The target is ketohydroxyglutarate aldolase from Alcaligenaceae, or possibly one domain of it.

Target sequence: MSNIQLTLSVEESYMGRYAEVVENCRRAGMLVERQLVTVGVITGTIDTSKVQALSHIAGVRNVEPSRTNRCLGVPPSQ

Its binding site combines an exposed strand, a hydrophobic patch and several charged side chains. The starting design, an 86-residue minibinder, pairs its second strand with that exposed strand.

Starting sequence: DLRKEIYIRLYGVTAKEEAEAFEKIRGILDDFGLAYILESQPLGEDALFHVLFLEPEKVSLKTMKEIAAEVRKKVNLPRAIAIVNN

Co-folded model of the target and the binder:
């Protein structure tokens, strides 16, 4: 079993139906980790063979591999 | 365990605008003197920024709201901001 972490965006017109979009992602096999309603984002993991199905779910706008471009901030002692 | 985070979504940004916004957000965070990780995530024509505070016991909801206010002031692009205060 090969899992991938994804970040999905929800269409602005579907924001009133955000919970339905999340449930449909779960039914497609997504283990939902974060529900960021205010910014219209869903994160989680799914088997790589099922990723394409997520792009067909009503209200899912973008399906992106979760990735890091990161900066570590000021240490606590400063 | 405590978890303090800020998410910032920018709508309709170029790669240059995303990079400029990343640096402005970093500068804001550095000015608050808190320990953090800042990450960016492409979302098609949008960008998502994620701030995780490494010492959440030192970060109040008030402080996170102040950071969000600075982001709204200095990153003059269409955006939405979510605060996670657990």
């Amino acid at each position: 079993m090969s899992n991938i972490q994804l970040t999905l965006s929800v269409e602005e017109s579907y924001m009133g139906r955000y919970a339905e979009v999340v449930e449909n992602c779960r039914r497609a096999g997504m283990l939902v980790e974060r529900q960021l309603v205010t910014v219209g984002v869903i994160t989680g993991t799914i088997d790589t063979s099922k990723v394409q199905a997520l792009s067909h779910i009503a209200g899912v706008r973008n399906v992106e591999p979760s990735r890091t471009n990161r900066c570590l901030g000021v240490p606590p002692s400063q | 365990d405590l978890r303090k985070e800020i998410y910032i979504r920018l709508y309709g940004v170029t790669a240059k605008e995303e990079a400029e916004a990343f640096e402005k957000i970093r500068g804001i965070l550095d000015d608050f003197g808190l320990a953090y990780i800042l990450e960016s995530q492409p979302l098609g024509e949008d960008a998502l920024f994620h701030v995780l505070f490494l010492e959440p016991e030192k970060v109040s909801l008030k402080t996170m709201k102040e950071i969000a206010a600075e982001v709204r002031k200095k990153v003059n692009l269409p955006r939405a901001i979510a605060i996670v205060n657990n």

All structures and binding changes are computed rather than measured, reflecting how a structure prediction rates each variant's interface. Every mutation is in the binder, and each variant is built from and compared with the best design so far, called the reference.

## Variant 1

What does Tyr36→Phe do in the second strand?

Prediction: Affinity is expected to stay about the same, so the mutation is not kept. Both residues touch target Gly73 and share a backbone hydrogen bond with it, which needs no hydroxyl.

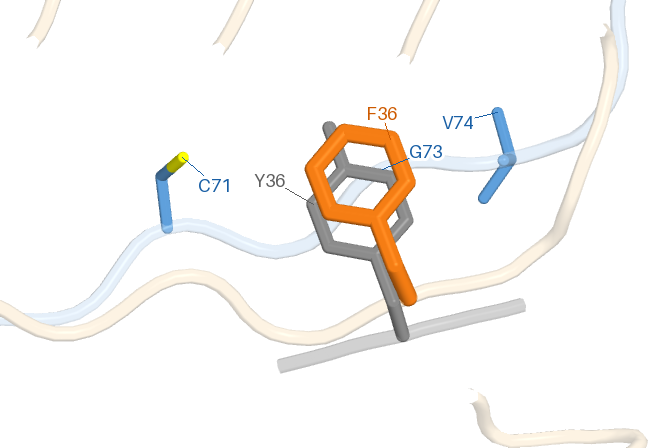
Tyr36→Phe near target Gly73, with the old side chain gray, the new one orange and target residues blue. The close-ups each come from a single predicted structure, whose polar contacts are dashed; the description keeps to bonds found in a majority of the models.

## Variant 2

How does Ala82→Gln fare in the fourth strand?

Prediction: It is expected to enhance affinity and becomes the reference. Alanine touches only target Thr38. Glutamine also reaches target Leu36 and hydrogen-bonds to the backbone of Val37, Thr38 and Val39, so its length and amide probably both help.

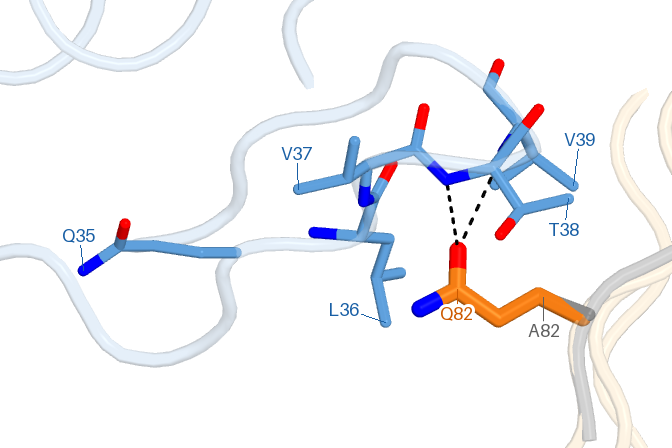
Ala82→Gln beside target Leu36, Val37, Thr38 and Val39.

## Variant 3

What follows from Gln41→Asn in the second strand?

Prediction: The computed effect is neutral, and Gln41 stays. The shorter amide gives up packing and a hydrogen bond with target Thr7, but meets target Ser66 and bonds to the backbone of Arg67, apparently an even trade.

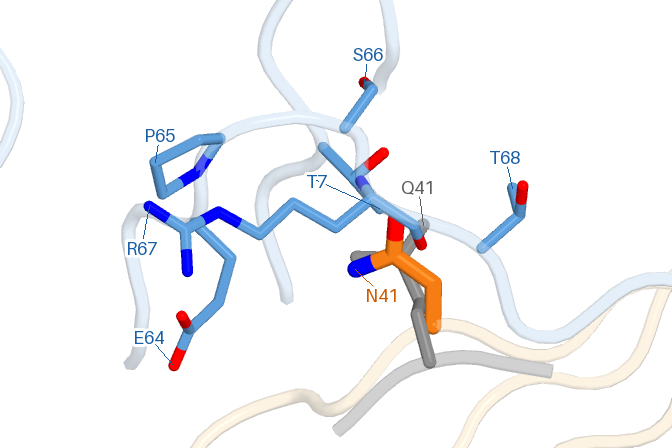
Gln41→Asn with target Thr7, Ser66 and Arg67.

## Variant 4

What does Leu48→Phe do in the third strand?

Prediction: Little change in affinity is expected, and leucine remains. The ring keeps leucine's contact with target Val41 and adds Thr7, suggesting room for extra bulk but little reward.

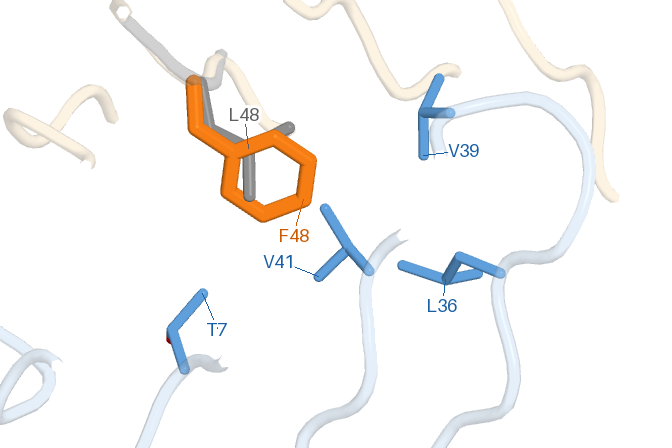
Leu48→Phe near target Thr7 and Val41.

## Variant 5

How does Ala80→Ser affect the fourth strand?

Prediction: It is computed to be neutral and is not adopted. Alanine rests against target Val39, while the more polar serine only grazes Thr38 and Val39.

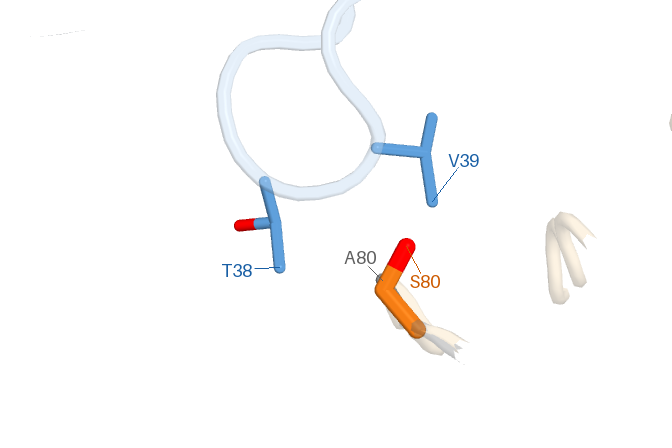
Ala80→Ser beside target Thr38 and Val39.

## Variant 6

What happens with Arg3→Ile/Tyr11→Lys/Val75→Ile/Gln82→Ala?

Prediction: The set is expected to reduce affinity greatly and is dropped. Ala82 loses glutamine's backbone hydrogen bonds and its contact with target Leu36, a plausible cause that is not isolated here. The other new residues make no lasting target contact. Removing Arg3 from beside target Arg34 does not compensate, nor does a new salt bridge from binder Arg79 to target Glu12.

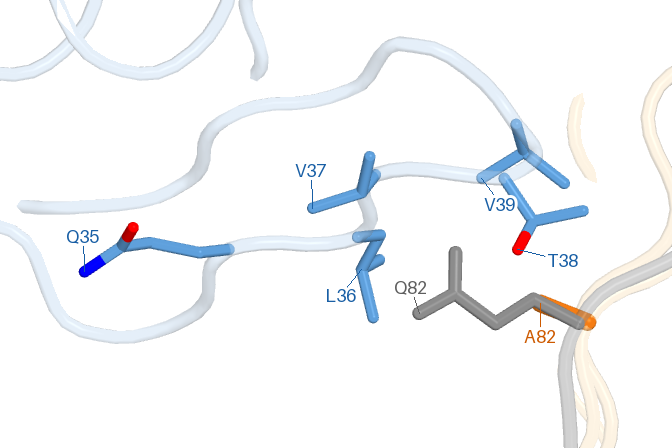
Gln82→Ala with target Leu36, Val37, Thr38 and Val39.

## Variant 7

What is the effect of Gln82→Arg?

Prediction: The mutation is computed to be unfavorable, so Gln82 stays. Arginine only skims target residues Gln35 to Val39 and loses the backbone hydrogen bonds. A long polar side chain seems insufficient without the amide's fit.

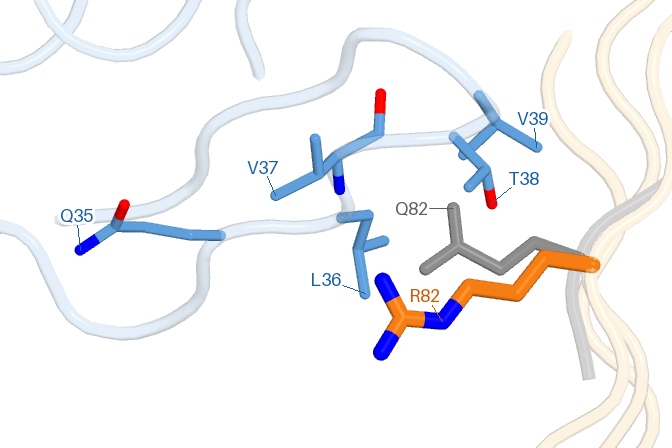
Gln82→Arg alongside target residues Gln35 to Val39.

## Variant 8

How does Leu48→Glu fare?

Prediction: Reduced affinity is expected, and Leu48 is retained. Glutamate still touches target Val41, but placing a charge against this nonpolar surface is probably costly, whereas leucine and phenylalanine both suit it.

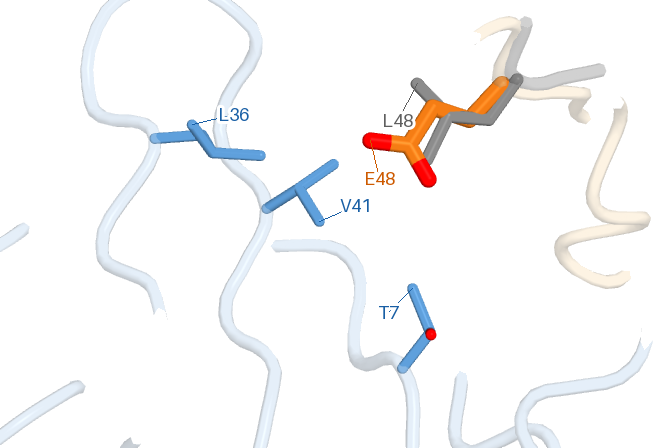
Leu48→Glu near target Thr7, Leu36 and Val41.

## Variant 9

What does Leu43→Ser do in the second strand?

Prediction: It is expected to reduce affinity and is set aside. Packing against target Ser9 gives way to a hydrogen bond, and the binder backbone bonds to target Asn62. These bonds compete with water and may not repay the lost hydrophobic contact.

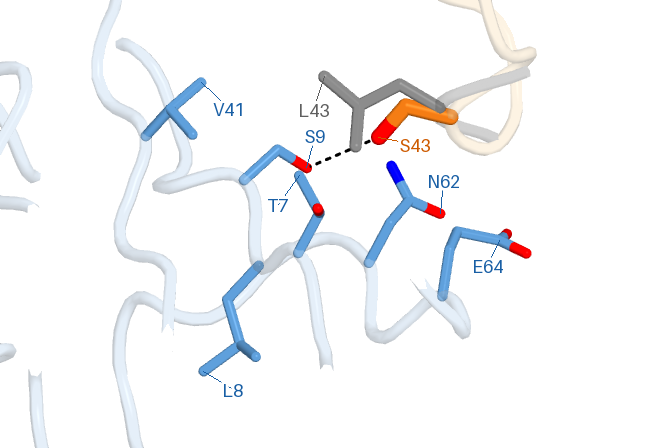
Leu43→Ser with target Ser9 and Asn62.

## Variant 10

What follows from Ala80→Tyr?

Prediction: This mutation is computed to be favorable and is carried forward. Alanine reaches only target Val39, while tyrosine also covers Met15 and Thr38. Since serine made little difference, the ring's reach probably matters. Binder Arg9 also gains a hydrogen bond to the backbone of target Val10.

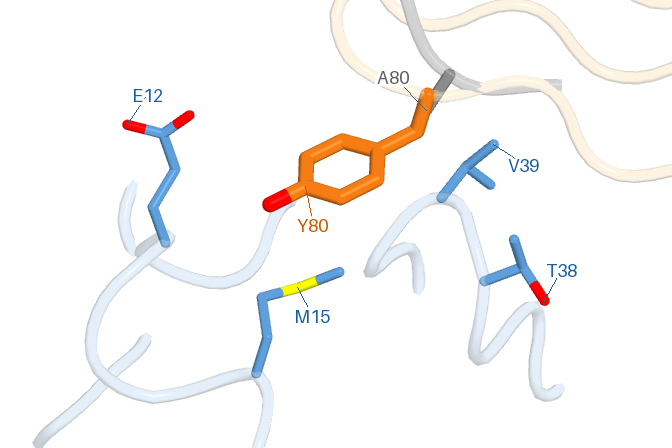
Ala80→Tyr among target Glu12, Met15, Thr38 and Val39.

## Variant 11

How does Tyr11→Lys fare alone in the first strand?

Prediction: It is computed to be unfavorable, leaving the reference unchanged. Tyrosine lies against target Glu12 and Arg61. Lysine forms a salt bridge with the former but brings positive charge near the latter, and binder Arg9 and Gln41 lose hydrogen bonds to the target backbone. These costs may outweigh the bridge.

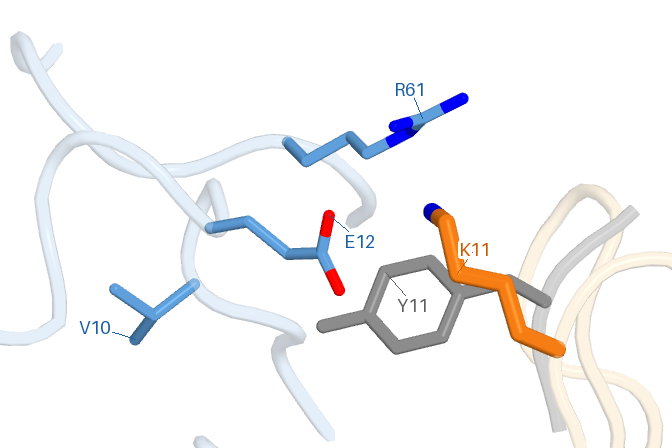
Tyr11→Lys near target Glu12 and Arg61.

## Variant 12

What happens with Gln41→Leu/Asp46→Pro/Leu48→Asn?

Prediction: A large reduction in affinity is expected, and the set is discarded. The variant cannot be placed reliably on the target, so its contacts are unknown. It removes the amide that bonds to target Thr7, the charge paired with target Arg61 and the leucine against target Val41. Proline may also distort the third strand, but no single mutation can be blamed.

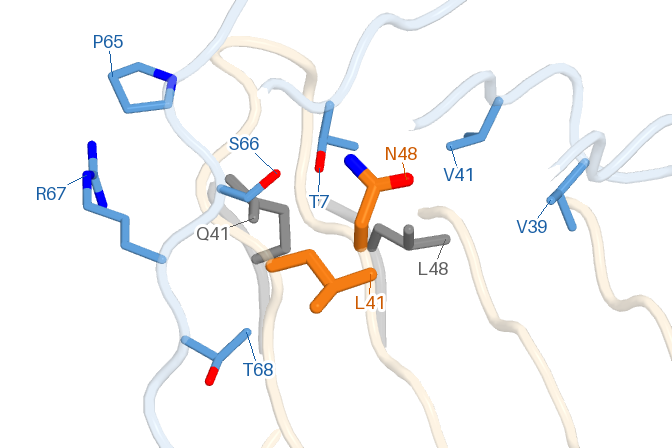
Gln41→Leu/Leu48→Asn overlaid on the reference pose, near target Thr7, Val41 and Arg67.

## Variant 13

What does removing three hydroxyls through Tyr7→Phe/Tyr11→Phe/Tyr36→Phe do?

Prediction: The combination is expected to enhance affinity and becomes the reference. Binder Phe7 loses a hydrogen bond to target Arg34 but stays against Leu36 and Val39. Binder Phe11 loosens its contact with target Glu12 and Arg61, binder Phe36 behaves as before, and binder Tyr80 now reaches target Glu12. These contacts do not clearly explain the gain.

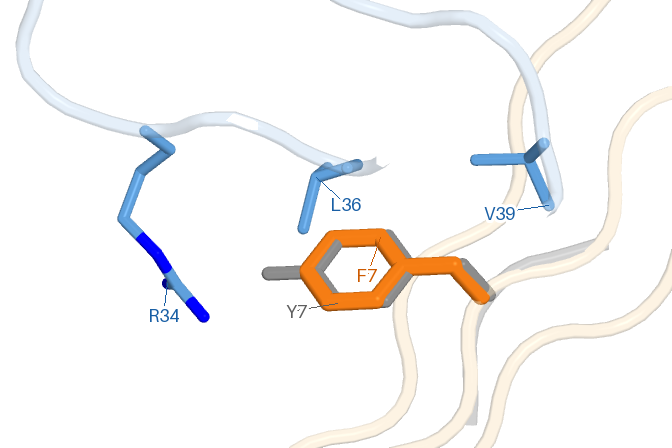
Tyr7→Phe with target Arg34, Leu36 and Val39.

## Variant 14

How does Asp1→Ser/Glu18→Gln/Ala21→Val/Val84→Ile fare?

Prediction: The set is computed to be favorable, and all four are kept. Position 84 only brushes target Arg34 before and after, and the others make no stable target contact. The benefit may be indirect: binder Phe22 gains contact with target Arg70, and binder Glu39 hydrogen-bonds to target Thr68.

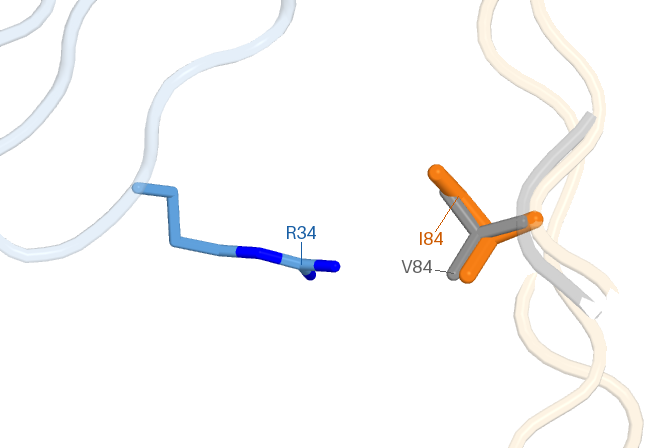
Val84→Ile beside target Arg34.

## Variant 15

What does Glu5→Trp do in the first strand?

Prediction: It is expected to reduce affinity sharply, so Glu5 stays. Tryptophan lies against target Arg34 but cannot reproduce glutamate's salt bridge, which suggests that charge matters more than contact area here.

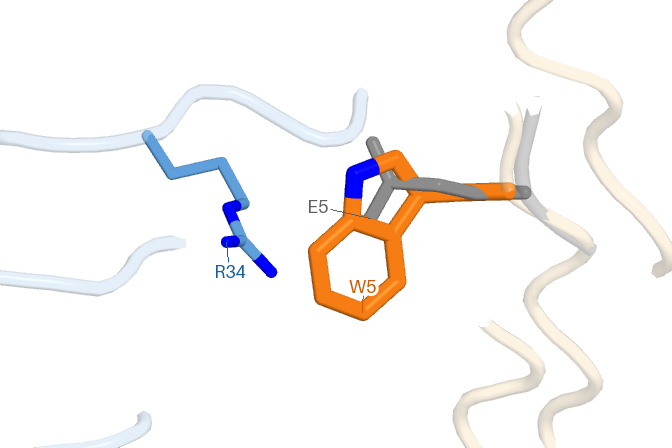
Glu5→Trp next to target Arg34.

## Variant 16

What follows from Ile81→Gln in the fourth strand?

Prediction: The change is computed to be strongly unfavorable and is rejected. Glutamine touches target Val39 more firmly than isoleucine does, yet binder Phe7 loses that residue, and binder Tyr80 loses its packing and hydrogen bond with target Glu12. Isoleucine may hold its neighbors in position.

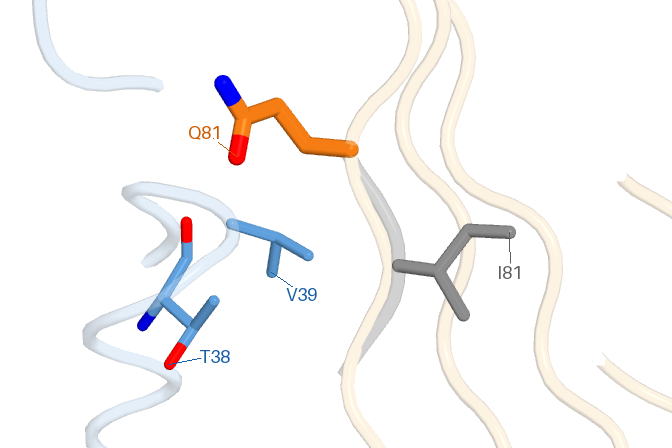
Ile81→Gln near target Thr38 and Val39.

## Variant 17

How does the loop mutation Glu45→Gln fare?

Prediction: Expected affinity is essentially unchanged, and the reference stands. Glutamate only grazes target Arg61 and Asn62, and glutamine just the latter, so this charge seems to contribute little.

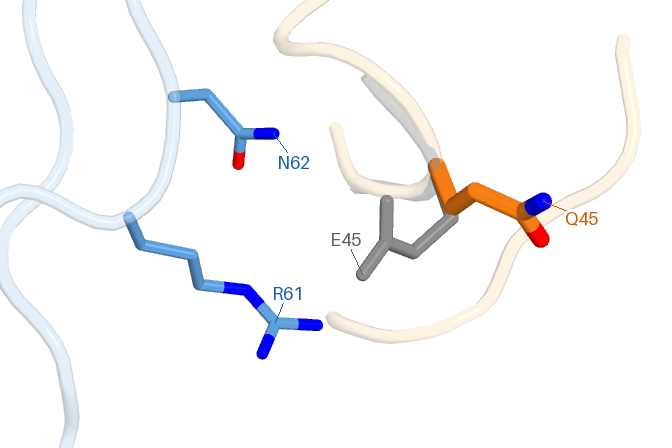
Glu45→Gln with target Arg61 and Asn62.

## Variant 18

What does Pro42→Asn do in the second strand?

Prediction: No clear change is computed, and proline stays. Both residues make only marginal contact with target Glu64. Binder Gly44 loses its backbone hydrogen bond to that residue without evident cost.

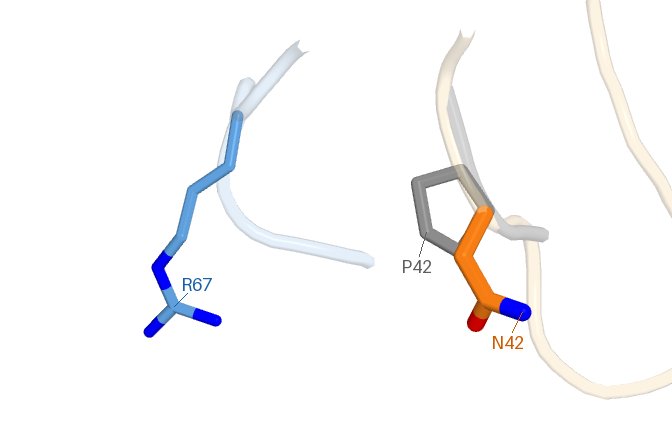
Pro42→Asn beside target Arg67.

## What this target wants

The best design is variant 14, which also carries the mutations of variants 2, 10 and 13. Its interface is modelled with confidence, and it is expected to bind far more strongly than the starting design.

Final sequence: SLRKEIFIRLFGVTAKEQAEVFEKIRGILDDFGLAFILESQPLGEDALFHVLFLEPEKVSLKTMKEIAAEVRKKVNLPRYIQIINN

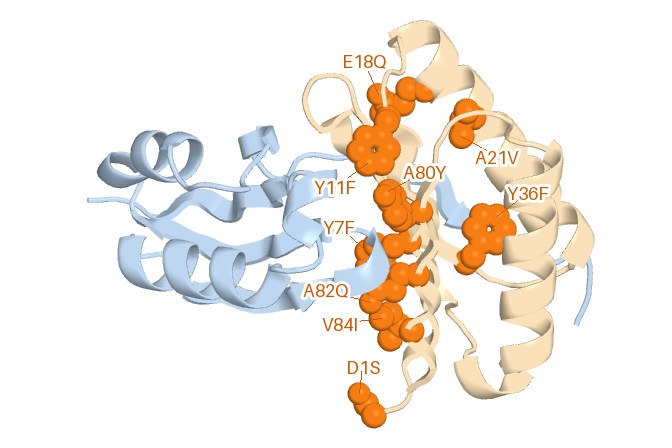
The final complex, with the target pale blue, the binder pale orange and side chains that differ from the start as orange spheres.

The predictions favor a binder whose residues 36, 38 and 40 pair through their backbones with target Gly73, Cys71 and Asn69. Alongside that pairing, they favor glutamine at binder position 82 for the backbone of target Val37 to Val39, tyrosine at 80 for target Glu12, Met15 and Val39, and an acidic side chain at 5 for target Arg34. Hydrophobic side chains are preferred at binder positions 43, 48 and 81. Phenylalanines at 7, 11 and 36 are supported only as a group, as are the four peripheral mutations of variant 14.

The predictions argue against arginine at binder position 82, lysine at 11, glutamate at 48 and serine at 43, and most strongly, among single mutations, against tryptophan at 5 and glutamine at 81. A new hydrogen bond or salt bridge has to be weighed against the contacts it displaces.